The target is a bacterial isochorismatase-like domain-containing protein, or possibly one domain of it. The site consists of an exposed strand edge and a neighbouring helix that mixes nonpolar side chains with lysines.

The target's sequence is: MQNKSLVVIDIQNDITKNYKEIIDNVNRAIDWAVENEIHVVYIRHYNLSDGTRTFKPNTRGSELVPDMKLVSTNIFEKSKGNALTSEDFADFIRKNNISEFYIAGADAIACVKSTVYNMCKNNYKVTVI

The starting design is an 80-residue minibinder: ETLFKATFEKKSGGKSRSLDVFVTEDGTIFLTIEPDPSSSYETLEEAVETLKKALKKSSGPLSPALKFALDIVKAFMEEE

This is the structural model for those sequences.
Amino acid sequence: MQNKSLVVIDIQNDITKNYKEIIDNVNRAIDWAVENEIHVVYIRHYNLSDGTRTFKPNTRGSELVPDMKLVSTNIFEKSKGNALTSEDFADFIRKNNISEFYIAGADAIACVKSTVYNMCKNNYKVTVI
Amino acid sequence: ETLFKATFEKKSGGKSRSLDVFVTEDGTIFLTIEPDPSSSYETLEEAVETLKKALKKSSGPLSPALKFALDIVKAFMEEE
Repeated sequence: MQNKSLVVIDIQNDITKNYKEIIDNVNRAIDWAVENEIHVVYIRHYNLSDGTRTFKPNTRGSELVPDMKLVSTNIFEKSKGNALTSEDFADFIRKNNISEFYIAGADAIACVKSTVYNMCKNNYKVTVI
Repeated sequence: ETLFKATFEKKSGGKSRSLDVFVTEDGTIFLTIEPDPSSSYETLEEAVETLKKALKKSSGPLSPALKFALDIVKAFMEEE
């Protein structure tokens, strides 16, 4: 395994825009990562706020999309936009000496931006697909 | 093939970062940001202006990639 990870952000049943194209693109990125021995990580978002209607814990909306390829057991949860706030994801990064990320995500661009910004701030090489 | 490239300073006086927007063989546009040991770089303010100019001239899938890049550089300029 290379010290690189594809990070699949928030591809859960509550995505609402162009989800078929998004899933097809993500599945291609996953195939590419497997072919190149790049780690594949899945980030699940949970909205913990009372006022939210999406990504609620223990709902079908919060589950990973069934048409998405699951090629690893690296599934980590977050409740903030920045995926690095997930302790399990942070532990994975340290354990595997990850130095480079490839980001594929849903239309929830705020999570992708927050994650990319913080990865850059922490001196990782980041490629957004 | 590189469509846009810039190198800009870190806010806290560390090493610069390079930002590269490029197209792959299948026509997909990627955005890569990485630490860069170069001593030749733009300030954060200059990088924002460079990205705004490039965005104004851009079309198609390059436009959202440049907008994303601009937002990232603005975030560095505005906070730690």

The binder's third strand pairs with the target's strand at Val126 and Val128, while its second helix rests on the target's helix from Val112 to Lys121. All structures and outcomes here come from computation, and none has been measured. Each round mutates the reference, meaning the best design so far.

Binder Lys10, in a loop, grazes target Asn123, and binder Leu31 shares a backbone hydrogen bond with target Val128. Is the K10F and L31I variant predicted to bind more strongly?

No, it appears to bind far more weakly, and the starting design remains the reference. The variant cannot be placed reliably on the target, so there are no new contacts to read. Isoleucine branches next to the backbone and might disturb packing around the paired strand, but either mutation could be responsible.

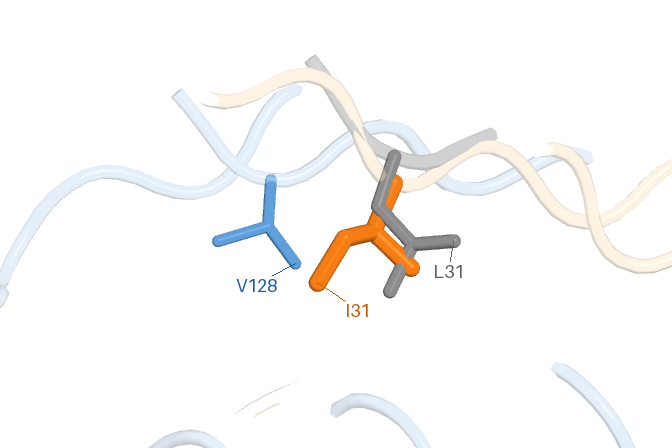
L31I beside target Val128, with the old side chain in gray, the new one in orange and the target in blue. In every panel, a dashed line is a polar contact in that particular model; the discussion ignores those that don't recur across predictions.

Binder Lys15 sits in a loop without lasting target contact, while Glu79, on the second helix, brushes target Tyr117. Is binding preserved, improved, or reduced following K15Q and E79N?

Improved, by prediction, and both mutations enter the reference. Asn79 now rests against Tyr117, and Gln15 lightly touches target Asn123. A shorter, neutral amide may suit the aromatic ring better than a carboxylate, though the two mutations are not tested apart.

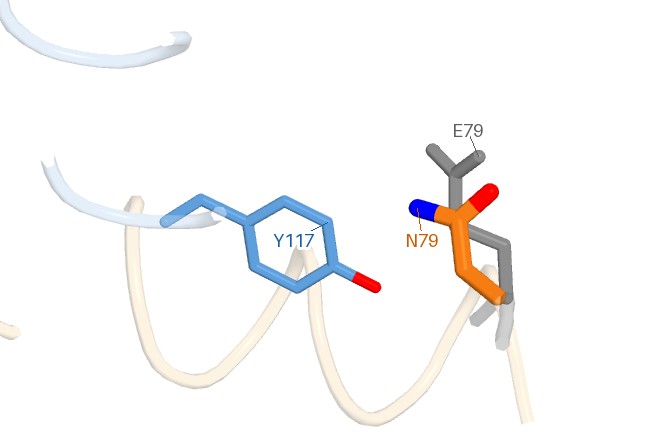
E79N beside target Tyr117.

What happens to binding when N79T replaces that asparagine lying against target Tyr117?

It is predicted to go down, so Asn79 stays. Thr79 forms a hydrogen bond to the tyrosine, but this probably does not make up for the asparagine's packing. Near the surface, such a bond competes with water and often gains little.

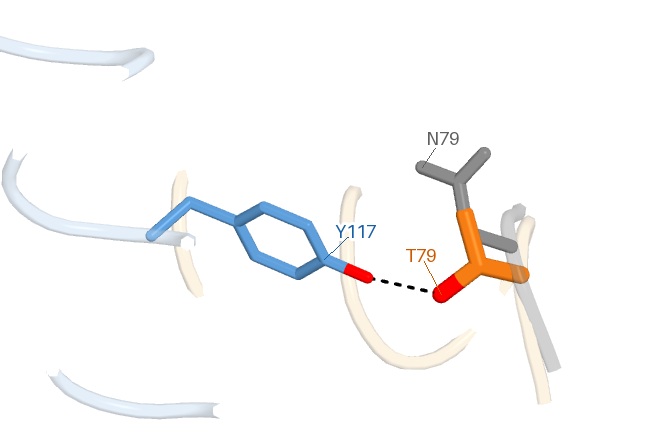
N79T with target Tyr117.

Arg17, on the binder's second strand, lies against target Cys120 and hydrogen-bonds to its backbone and to Asn123. Phe76, on the second helix, contacts target Tyr117, Cys120 and Lys121. Is the R17Q and F76L variant predicted to bind more strongly?

No, it appears to bind much more weakly, and it is dropped. Gln17 keeps no regular contact, and Leu76 touches target Val116 and Tyr117 but misses Cys120 and Lys121. Binder Lys67 also ceases to sit near the like-charged target Lys113. Both mutations give up contact with the end of the target's helix, so either could explain the loss.

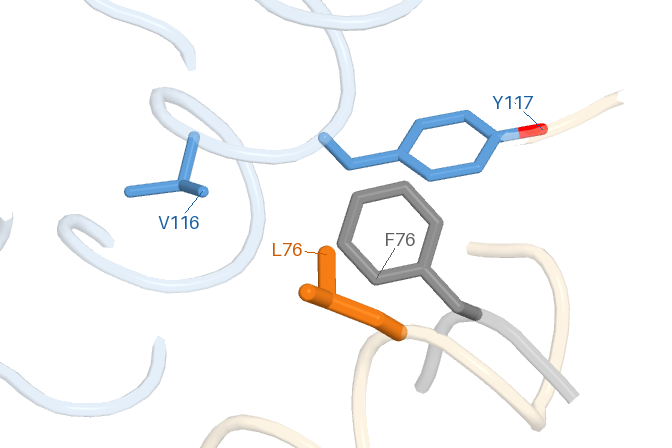
F76L with target Val116 and Tyr117, the old binder overlaid on the new pose.

Glu34, on the binder's third strand, lies against target Lys125 and forms a salt bridge with it. Is binding preserved, improved, or reduced following E34K?

Sharply reduced in the prediction, so Glu34 is kept. Lys34 finds no stable partner and the binder shifts: its Leu31 now pairs with target Val126 and touches Cys120, while its Ile29 takes over the bond to Val128. Binder Arg17 loses its bond to Cys120, and Phe30 leaves target Ile129. Turning attraction into repulsion probably drives this slip of two residues along the strand.

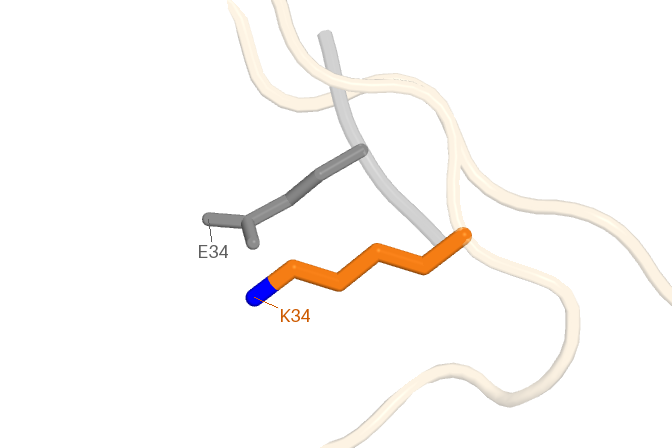
E34K, with the old binder overlaid on the new pose.

What happens to binding with F76I alone, which removes the binder's ring from among target Tyr117, Cys120 and Lys121?

It is expected to fall steeply, and the reference is unchanged. Ile76 reaches only Tyr117. Being nonpolar is apparently not enough here, and the position seems to need the reach of phenylalanine.

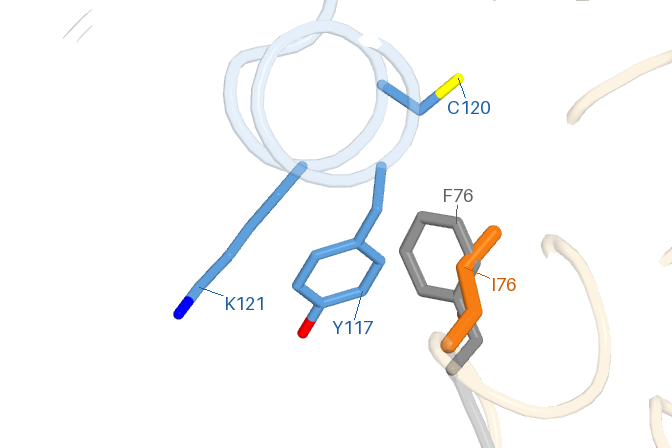
F76I among target Tyr117, Cys120 and Lys121.

Thr28, early in the binder's third strand, has no consistent contact with the target. Is the T28R variant predicted to bind more strongly?

Yes, it appears to, and it becomes the reference. The binder's new Arg28 lies near the target's own Arg28, and binder Arg17 loses its hydrogen bond to target Asn123. Neighbouring positive charges and a lost bond do not explain the gain.

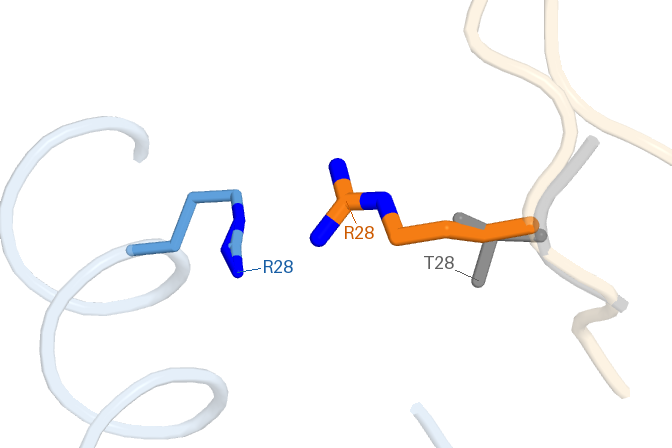
The binder's T28R near the target's Arg28.

Binder Thr32, in the middle of the paired strand, touches target Lys125 and hydrogen-bonds to Thr127. Is binding preserved, improved, or reduced following T32P?

Greatly reduced, as computed, and Thr32 stays. No dependable arrangement of the complex emerges. Proline lacks both the hydroxyl and a backbone amide hydrogen, and its ring restricts the chain, so it likely distorts the strand.

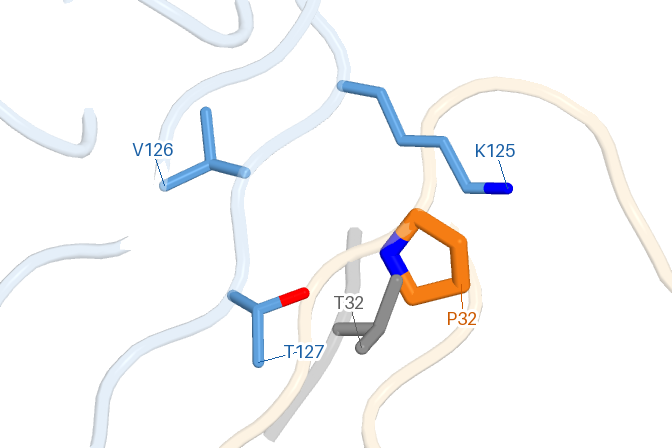
T32P with target Lys125, Val126 and Thr127.

Phe30, on the same binder strand, covers target Thr127 and Ile129. What happens to binding in the F30K variant?

The prediction is that it goes down, so the mutation is discarded. Lys30 still touches both residues. The cost may come from bringing a charge next to the nonpolar Ile129.

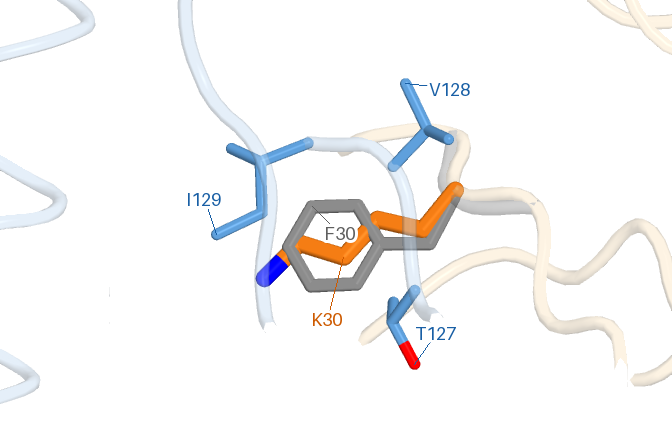
F30K with target Thr127, Val128 and Ile129.

Binder Pro35, late in the third strand, meets target Asn123, and Phe76 sits against target Tyr117, Cys120 and Lys121. Is the P35K and F76Y variant predicted to bind more strongly?

No, it appears far weaker, and neither mutation is kept. Lys35 still meets Asn123, while Tyr76 contacts Tyr117 and Cys120 and hydrogen-bonds to the backbone of Cys120 and Lys121. Burying a hydroxyl may cost more than those bonds return, or the strand may miss proline's rigidity. This round cannot tell which.

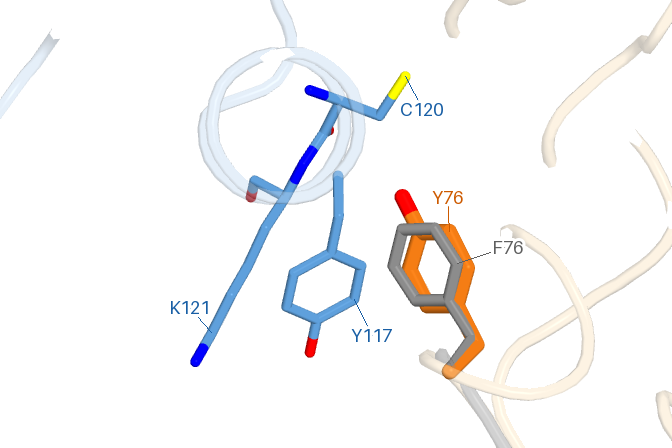
F76Y among target Tyr117, Cys120 and Lys121.

Is binding preserved, improved, or reduced following F30Y, which adds a hydroxyl to the binder's ring over target Thr127 and Ile129?

Preserved, by prediction, and the reference keeps Phe30. Tyr30 covers the same two residues, and its hydroxyl presumably can stay in water. Elsewhere, binder Arg17 regains its bond to target Asn123, and binder Phe68 loses a contact with target Ile109.

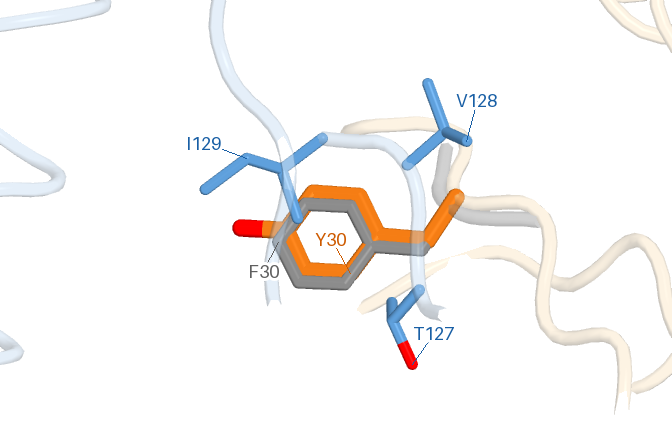
F30Y with target Thr127, Val128 and Ile129.

Ala75, on the binder's second helix, touches target Tyr117. What happens to binding in the A75L variant?

It is expected to stay put, so Ala75 remains. Leu75 meets the same tyrosine and gains no other partner, which suggests there is room for bulk but little reward for it.

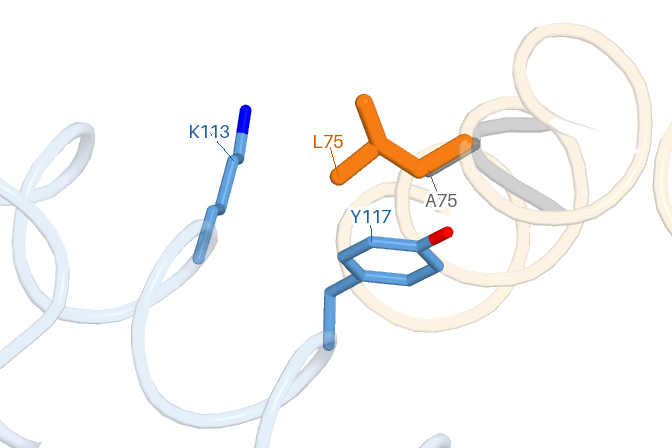
A75L with target Lys113 and Tyr117.

In the current reference, binder Lys10 has no lasting target contact, and Ala75 still rests on target Tyr117. Is the K10F and A75M variant predicted to bind more strongly?

No, it appears to bind more weakly and is set aside. Phe10 finds no partner, Met75 reaches target Lys113 as well as Tyr117, and binder Ile72 loses touch with Tyr117. Methionine might crowd its neighbour, or phenylalanine might suit the loop poorly. K10F has now appeared in two losing pairs, though never alone.

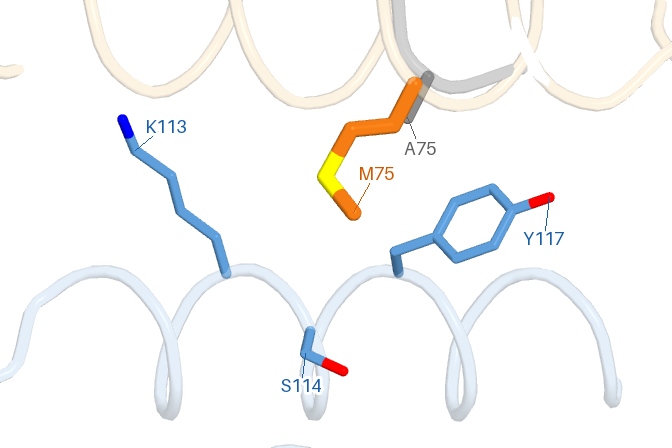
A75M with target Lys113, Ser114 and Tyr117.

Glu1, on the binder's first strand, makes no regular target contact, while Phe30 lies over target Thr127 and Ile129. Is binding preserved, improved, or reduced following E1G and F30A?

Improved in the prediction, and both are carried forward. Gly1 has no steady partner either, and Ala30 only skims target Thr127, Val128 and Ile129. The ring is evidently dispensable. A small, uncharged side chain may let the strands settle together, but the contacts do not explain the gain, and E1G may contribute.

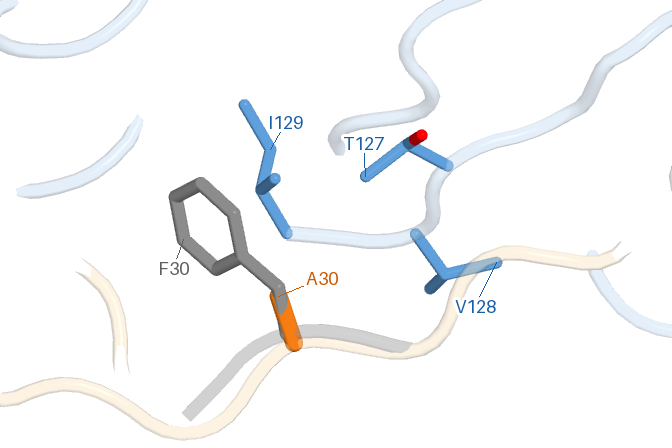
F30A with target Thr127, Val128 and Ile129.

Binder Glu34 holds the salt bridge to target Lys125, and the terminal Glu80 brushes target Tyr117 and Lys121. What happens to binding in the E34P and E80K variant?

It is predicted to drop a long way, and both glutamates stay. The binder no longer has a reliable position on the target. Proline removes the bridging charge and may bend the strand, while Lys80 could repel Lys121. The earlier loss with E34K makes position 34 a plausible cause, without ruling out position 80.

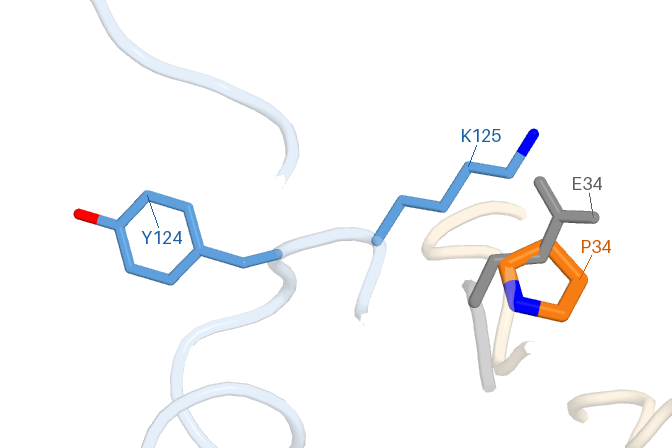
E34P with target Tyr124 and Lys125.

Ile72, on the binder's second helix, nestles among target Lys113, Val116 and Tyr117. Is the I72M variant predicted to bind more strongly?

Yes, it appears to bind more strongly and becomes the reference. Met72 keeps the same partners, so its flexible, unbranched chain may simply fit them better. Elsewhere, binder Lys10 gains a hydrogen bond to target Asn123, and Phe76 loses contact with target Lys121.

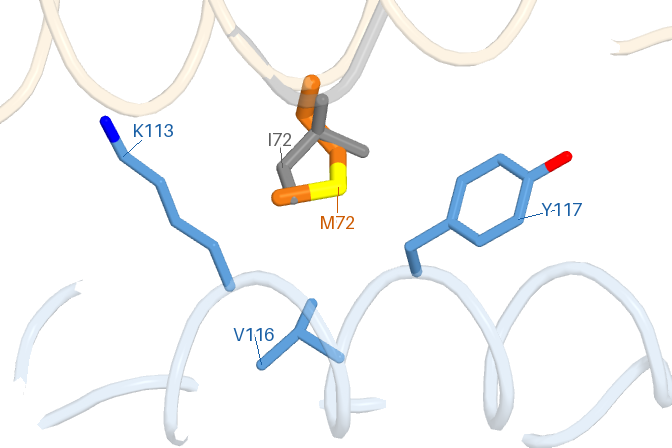
I72M among target Lys113, Val116 and Tyr117.

With Met72 in place, is binding preserved, improved, or reduced when A75M alone replaces the binder's alanine against target Tyr117?

Preserved, as computed, so the reference stands. Met75 again adds a contact with target Lys113, to no evident benefit. This points toward K10F as the cause of the loss when the two were paired, although the reference has changed since then.

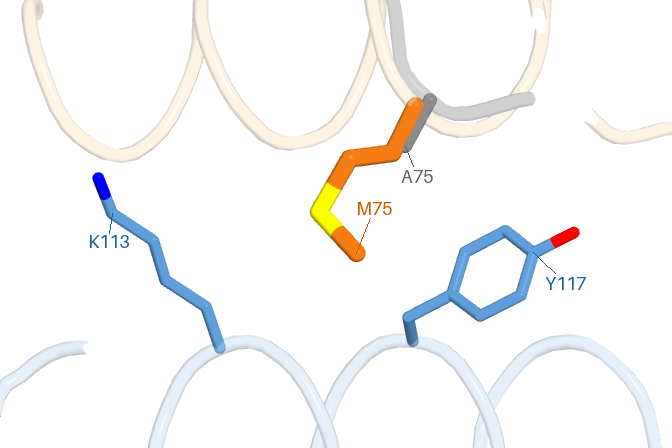
A75M with target Lys113 and Tyr117.

Which design comes out best overall?

It is the one carrying E1G, K15Q, T28R, F30A, I72M and E79N. It is predicted to bind far better than the starting design, and its interface is modelled with confidence.

Its sequence is: GTLFKATFEKKSGGQSRSLDVFVTEDGRIALTIEPDPSSSYETLEEAVETLKKALKKSSGPLSPALKFALDMVKAFMENE

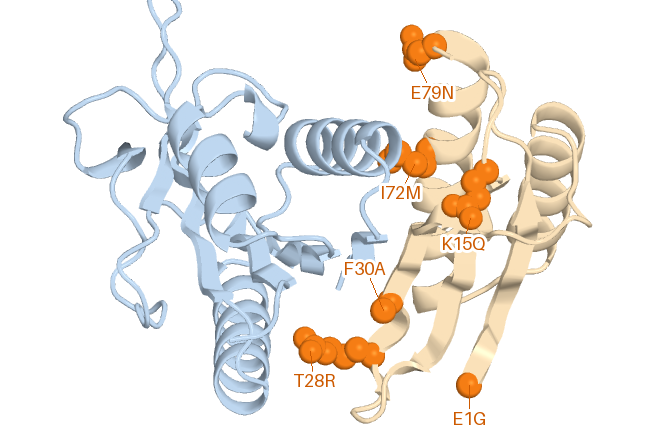
The final complex, with the target in pale blue, the binder in pale orange and the side chains that differ from the start as orange spheres.

What does this target want from a binder?

The predictions favor an intact edge strand, with binder Leu31 and Ile33 pairing through their backbones with target Val128 and Val126. Along it, binder Thr32 bonds to target Thr127, an acidic residue at 34 meets target Lys125, and Pro35 rests on target Asn123. Binder position 30 accepts an aromatic ring or, alongside E1G, alanine.

On the binder's helix, they favor nonpolar side chains against the target face from Val112 to Cys120: Phe68, a flexible methionine at 72 and phenylalanine at 76. Binder Asp71 adds a salt bridge to target Lys113, though neither it nor Phe68 is ever varied. Alanine suffices at 75, and asparagine does better than threonine at 79. Back on the binder's strand, arginine at 28 is favored for no clear reason.

The predictions argue against proline at 32, lysine at 30 or 34, and a shorter, branched side chain at 76. Proline at 34 and phenylalanine at 10 also look unfavorable, though that evidence comes only from paired mutations.